# Designing a minibinder against a DUF309 protein

The target is a DUF309 domain-containing protein from the Telluria group.

Target sequence: MTDDDFLRSFTACTLPPDQFNHAGHIRLAWIHLQRHDFDGAVEGTCRGIRAYATHLGATSKFHHTITVALLHLLRAGGATDRNLSWYQFVNANQALMHNARAALALHYSDARINSDDARQHFVEPDLAPLPE

Starting binder sequence: MTVEEVAEEMRRRFRLNKRLLFEFLNNEDDIEDFLEYAVGLLSKQNGYSEEEREEFKRLLREVIEEVRRE

Predicted structure:
């Protein structure tokens, strides 16, 4: 599936639900980081995930702080490098593909990441700053 | 910060987030993935050489094991 086909399918909520998973969320964020500045990528990624979750009747599954924090981690992993294909990016970022929760837990305590504020709005990390 | 100073700061932080150690880093593969991420991030932030990165990885693994035993 091409990047354009993936983005179109995700945005139209026609992407097969078994691809609306961790890897699919990262690919959506990666496409936005390839095409937009950081703020635009945050907006597009959050909008896409929220819309798809709403389409599936799972609006409560959207987590704003996790989504934004993940974009920071992906940018630090080279997501803005237009010389990398999706597959090259995945190979270079296996830790995030396999266990993003452990990576996020370096930055956020359990209490902060599970708070209602963190789910509804981006909150700053309490353990370690996110990469620039 | 020196490798030792950052490792001691990380000890304090792991004590504040023991759920990380018991729920997310409960097997060797997850520990290794976390170490690759954390060592890469913190070594870049502190300007560590390749030798310092290897020492930091060893120290950070040791800190994780020690805090888990507490």

All structures here are computed, and every effect on binding is a prediction drawn from them rather than a measurement.

Design 1 makes the replacements D33F/L42Y in the binder's second helix. Asp33 rests against the target's Ala95, while Leu42 has no steady partner. Predicted affinity is higher, and this becomes the parent sequence. Phe33 spreads across the target's Gln94, Ala95 and His98, and Tyr42 grazes Leu106 and Ala128. Broader packing may explain the gain, though neither replacement is tested alone.

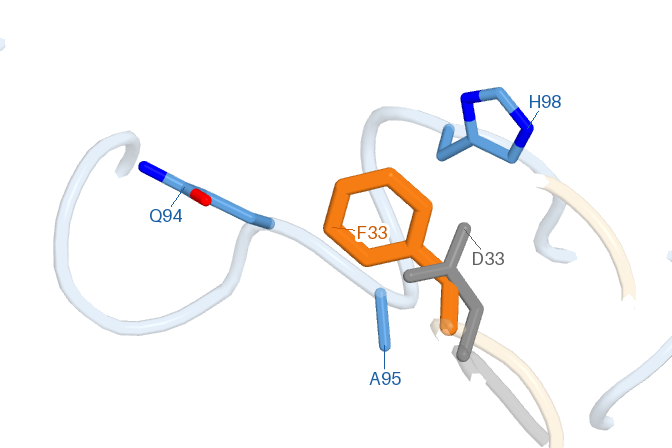
D33F beside target Gln94, Ala95 and His98, with the old side chain gray, the new one orange and target residues blue. Throughout, dashed lines are the polar contacts of just the one model drawn; the discussion ignores those that don't recur across predictions.

Design 2 tries N17Y/F33M/E36V/Y37H. Asn17 touches the target's Asp110, Phe33 covers the patch around Ala95, and Glu36 makes no lasting contact. Tyr37 lies against target Ala103 and Leu106 and hydrogen-bonds to His107. Predicted affinity is much lower, and no reliable binding arrangement emerges. Losing both large aromatic rings could be responsible, as could crowding at position 17.

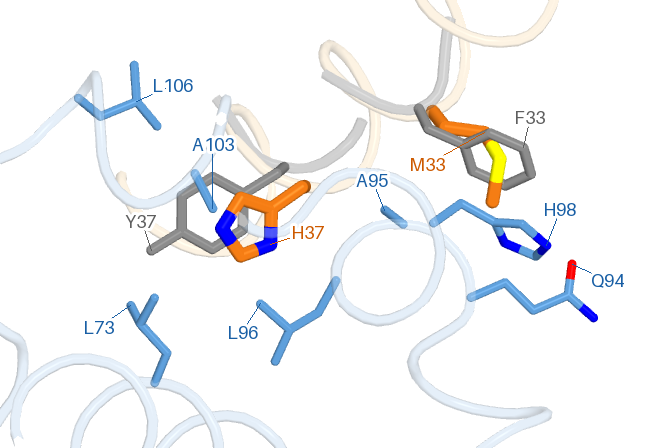
Y37H and F33M with target residues including Ala95, His98, Ala103 and Leu106.

Design 3 changes the first helix with R13F/F24N. Arg13 leans on the target's Leu127, while Phe24 meets Arg101 and forms a backbone hydrogen bond with Asn99. Predicted affinity is essentially unchanged, so the parent sequence stays. Phe13 reaches target Ala105 and Leu106, whereas Asn24 only brushes Asn99. A gain at one site may offset a loss at the other.

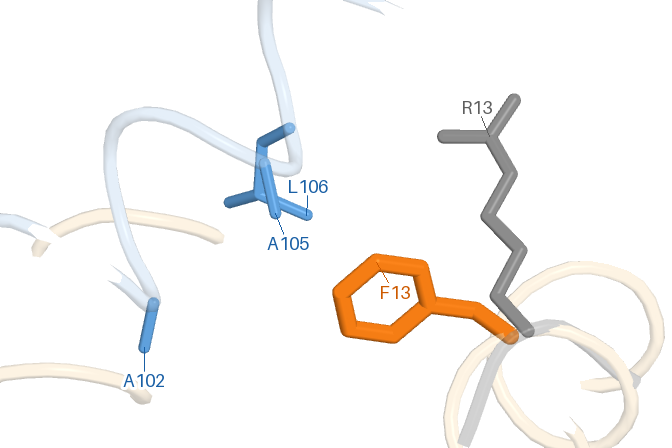
R13F near target Ala102, Ala105 and Leu106.

Design 4 combines R13F/D29A/E36H/Y37L. Arg13 contacts the target's Leu127, Asp29 skims His98, Glu36 has no regular partner, and Tyr37 engages Ala103, Leu106 and His107. The result is far lower predicted affinity, without a dependable model of the complex. Y37L is a plausible cause, since leucine supplies neither tyrosine's flat ring nor its hydroxyl.

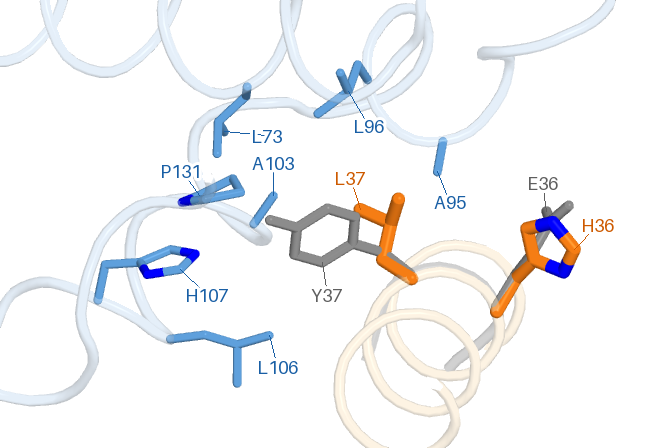
Y37L and E36H with target residues including Ala103, Leu106 and His107.

Design 5 introduces M10R/R19V/D30P/A38E. Met10 and Ala38 both sit against the target's Leu106, Asp30 hydrogen-bonds to His98, and Arg19 has no stable contact. Predicted affinity falls sharply, and the binder cannot be placed with confidence. Two new charges beside a hydrophobic leucine may be costly, and proline could disturb the second helix.

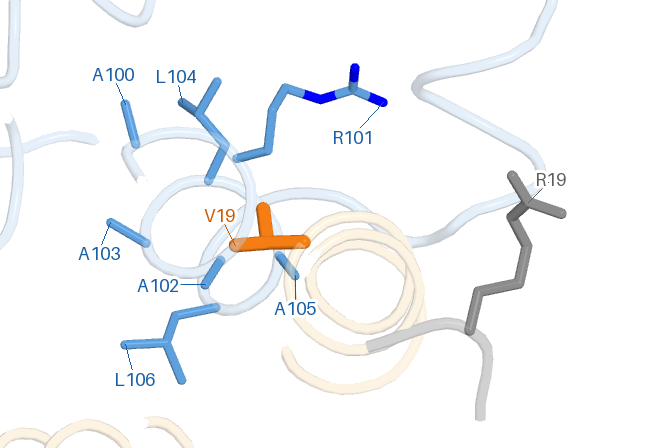
R19V with the target stretch from Ala100 to Leu106.

Design 6 pairs N17A/F24Y. Asn17 lies against the target's Asp110, and Phe24 touches Arg101 while making its backbone hydrogen bond with Asn99. Predicted affinity is much higher, making this the new parent sequence. Ala17 settles on target Ala105, and Tyr24 keeps the backbone bond while contacting Asn99, Arg101 and Ala102. Nearby, binder Leu16 gains a backbone-to-backbone hydrogen bond with target Asp110 and a contact with Leu127, and binder Phe14 takes over from Met10 against Leu106. Tyr37 loses its bond to target His107. The small alanine may let the first helix sit closer, although its effect cannot be separated from that of Tyr24.

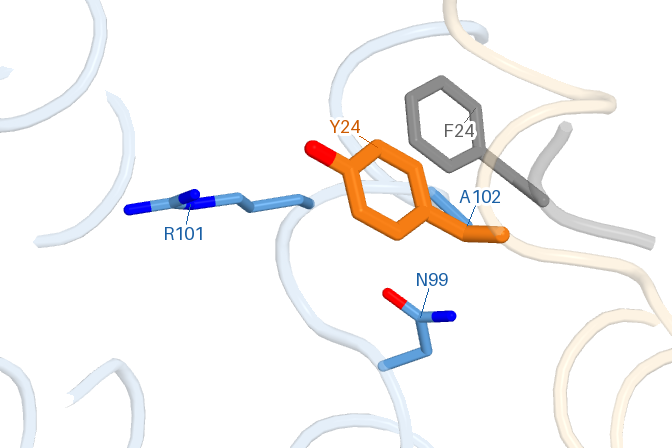
F24Y beside target Asn99, Arg101 and Ala102.

Design 7 tests R13W/R19S/D29L/D30S. Arg13 touches the target's Leu127, and Arg19 now has a backbone hydrogen bond with Asp110. Asp29 grazes target His98, to which Asp30 hydrogen-bonds. Predicted affinity comes out far lower. Trp13 covers target Leu127 and Ala128 and both serines find hydrogen bonds, but the His98 bond disappears, along with Tyr24's bond to Asn99 and Tyr37's contact with Ala95. These losses seem to outweigh the additions.

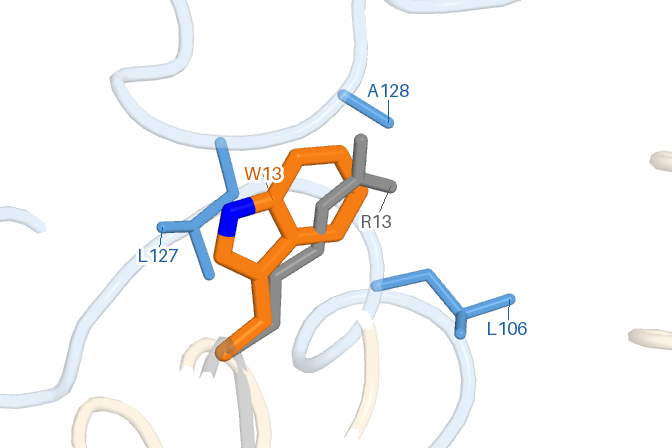
R13W near target Leu106, Leu127 and Ala128.

Design 8 carries L21G/D29P/F34W/L41A. Leu21 rests on the target's Ala105 and Phe34 on Ala102 and Leu106, while Asp29 and Leu41 lightly touch His98 and Leu106, respectively. This design has much lower predicted affinity and no trustworthy bound structure. Glycine and proline can both weaken helices, and tryptophan may be too large for Phe34's place.

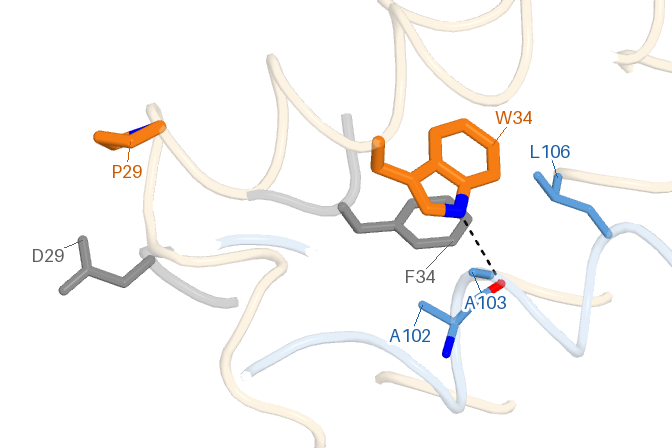
F34W and D29P with target Ala102, Ala103 and Leu106.

Design 9 makes F14I/Y37E. Phe14 contacts the target's Leu106, and Tyr37 spans Ala95, Leu96, Ala103 and Leu106. Predicted affinity drops a long way. Ile14 has no steady contact, Glu37 scarcely reaches target Leu106, and binder Leu16 and Tyr42 also lose packing. This nonpolar patch probably suits aromatic rings better than a shorter branched side chain and a charged one.

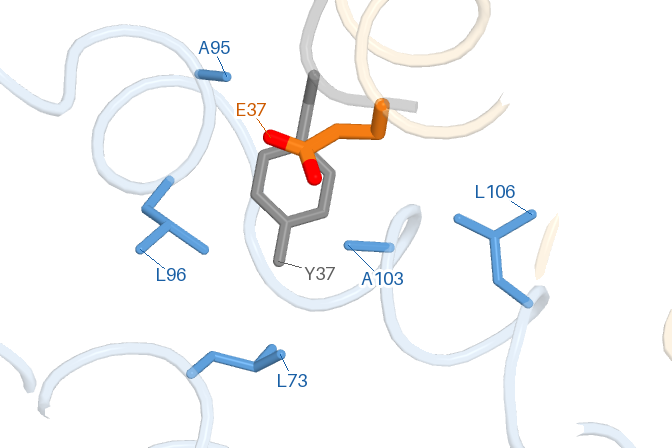
Y37E among target Leu73, Ala95, Leu96, Ala103 and Leu106.

Design 10 brings together L16N/L20P/F33T/L41F. Leu16 and Leu20 both make backbone hydrogen bonds with the target's Asp110, the former also touching Leu127 and the latter Leu104 and Ala105. Phe33 covers target Gln94, Ala95 and His98, and Leu41 brushes Leu106. Much lower predicted affinity follows. The binder shifts, and although Phe41 reaches target His107 and Pro131, Asn16 loses contact and Pro20 only skims Asp110. Proline may distort the first helix where it meets the target.

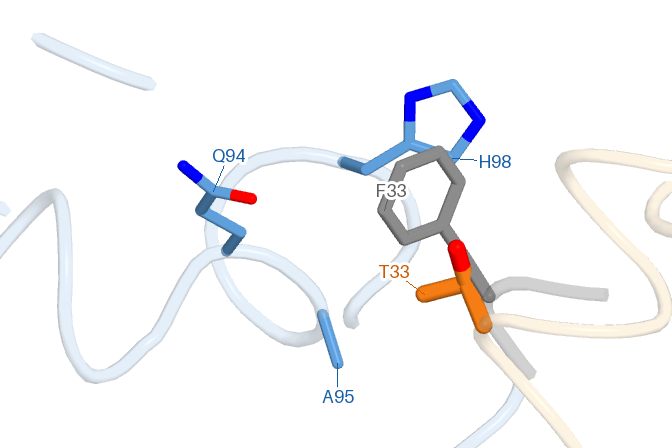
F33T beside target Gln94, Ala95 and His98.

Design 11 uses F14I/A17L/D30L/E36D. Phe14 sits on the target's Leu106 and Ala17 on Ala105, Asp30 hydrogen-bonds to His98, and Glu36 just reaches Ala95. Predicted affinity is far below that of the parent sequence. Leu17 still meets target Ala105, but the binder moves. Despite some new packing, Ile14 is out of steady contact, and binder Leu16 and Lys18 lose their backbone bonds to Asp110. Extra bulk at position 17 may push that segment away.

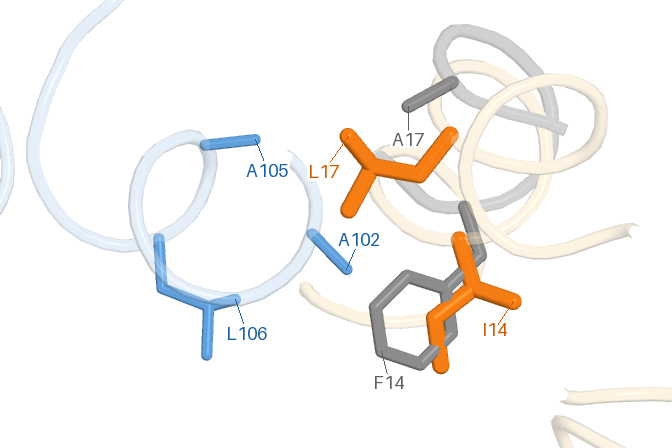
A17L and F14I near target Ala102, Ala105 and Leu106.

Design 12 tries K18L/L41A. Lys18 has a backbone hydrogen bond with the target's Asp110, and Leu41 makes only glancing contact with Leu106. Predicted affinity is much lower, with no convincing placement of the binder. The old contacts do not readily explain so large a loss.

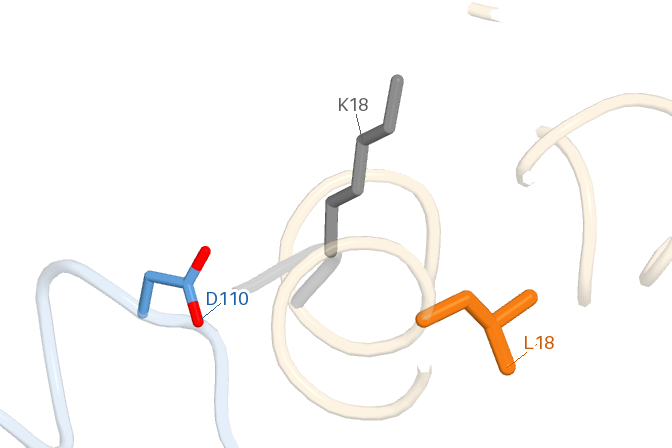
K18L with target Asp110.

Design 13 makes A17I/F34V. Ala17 lies against the target's Ala105, and Phe34 against Ala102 and Leu106. There is a steep fall in predicted affinity, and the bound geometry is uncertain. Isoleucine may crowd a tight site while valine leaves a gap, and both are less suited to helices than alanine.

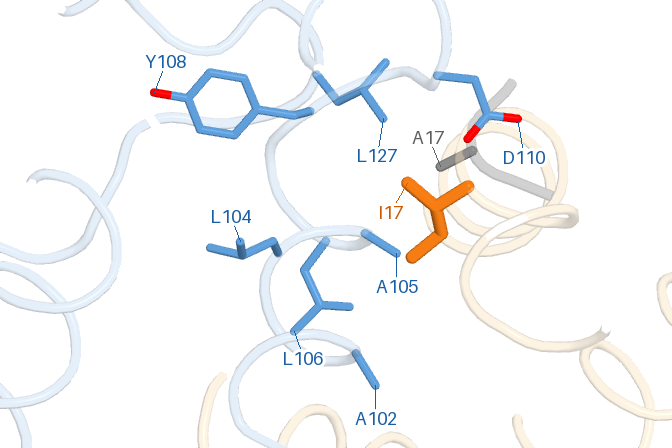
A17I with target residues including Ala105, Tyr108, Asp110 and Leu127.

Design 14 replaces two alanines, A17V/A38V. Ala17 contacts the target's Ala105, and Ala38 its Leu106. Predicted affinity ends up far lower. Both valines make only faint contact, and binder Leu16 and Lys18 lose their backbone bonds to target Asp110, although Tyr37 regains its bond to His107. Even a modest increase in size appears to prevent a close fit at one or both sites.

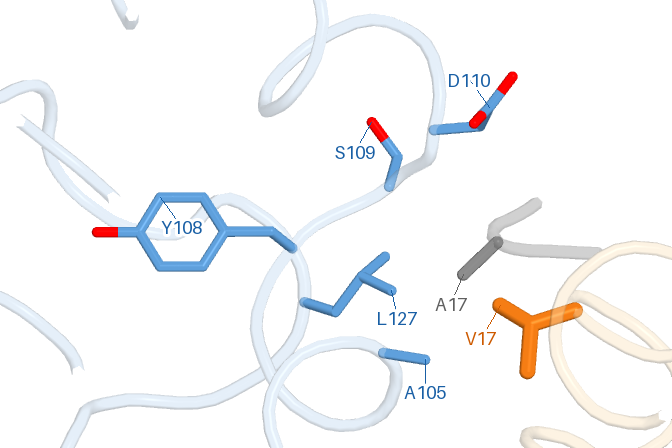
A17V near target Ala105, Tyr108, Ser109, Asp110 and Leu127.

Design 15 introduces L20E/Y24R. Leu20 rests on the target's Leu104 and Ala105, and Tyr24 on Asn99, Arg101 and Ala102, each also making a backbone hydrogen bond. Predicted affinity is greatly reduced, and no reliable complex is found. Glutamate would put a charge against nonpolar residues, and the new arginine may be repelled by target Arg101.

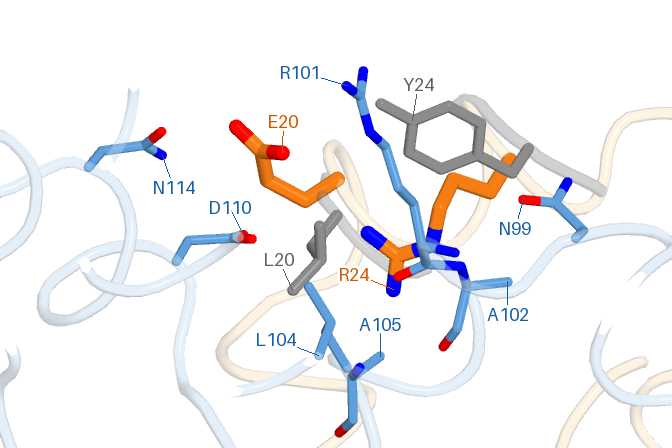
Y24R and L20E with target residues including Asn99, Arg101, Leu104 and Ala105.

Design 16 combines V6L/L16K/D29E/F33N. Val6 has no steady contact, while Leu16 bonds to the backbone of the target's Asp110 and touches Leu127. Asp29 grazes target His98, and Phe33 covers Gln94, Ala95 and His98. Predicted affinity is higher, and all four replacements are kept. Lys16 preserves both of leucine's contacts, Glu29 packs against target His98, Asn33 retains Ala95 and His98, and Leu6 still has no partner. Glutamate's longer reach may help, but no single replacement can take the credit.

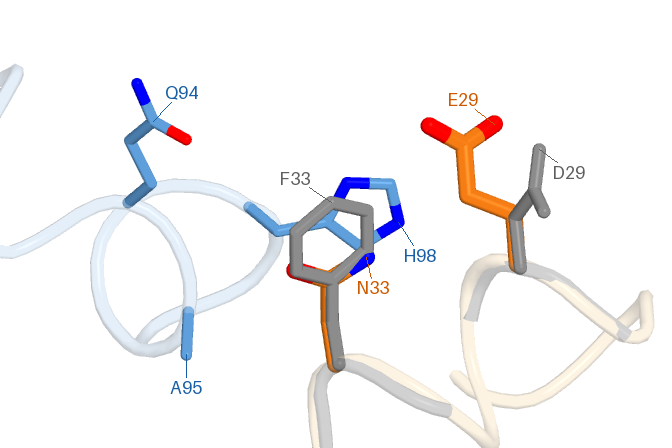
F33N and D29E beside target Gln94, Ala95 and His98.

Design 16 is the best overall, with much higher predicted affinity than the starting binder and a confidently modeled interface. It differs from the start by V6L/L16K/N17A/F24Y/D29E/D33N/L42Y.

Final binder sequence: MTVEELAEEMRRRFRKAKRLLFEYLNNEEDIENFLEYAVGLYSKQNGYSEEEREEFKRLLREVIEEVRRE

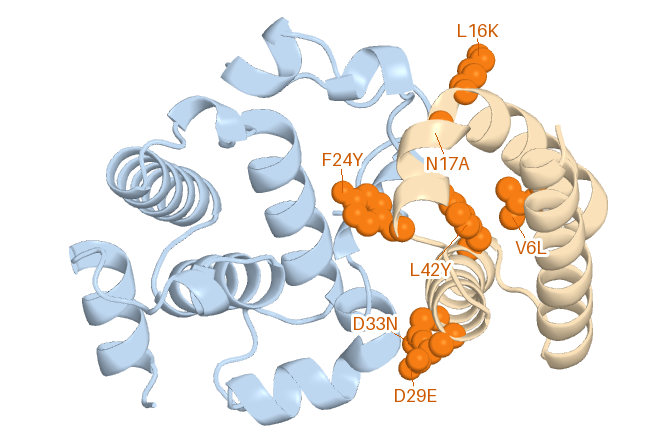
The final complex, with the target pale blue, the binder pale orange and side chains that differ from the start as orange spheres.

The predictions favor a binder that lays a hydrophobic face over the target helix carrying Ala102, Ala105 and Leu106. Binder Phe14, Phe34, Tyr37, Ala38 and Tyr42 gather around target Leu106, while Ala17, Leu20 and Leu21 cover Ala105. Because replacements always come in groups, individual preferences are inferences. The most consistent are alanine at position 17 and tyrosine at 37: every design that installs a bulkier residue at 17 or removes Tyr37 has much lower predicted affinity.

Around this core, the models favor backbone hydrogen bonds between binder positions 16 and 18 to 20 and target Asp110, a tyrosine at 24 beside target Asn99 and Arg101, and acidic residues at 29 and 30 next to target His98. Binder position 16 accommodates leucine or lysine, and position 33 phenylalanine or asparagine. The predictions argue against charges at 20, 37 or 38, resizing Phe14 or Phe34, proline or glycine in the contacting helices, and added bulk where an alanine sits close to the target.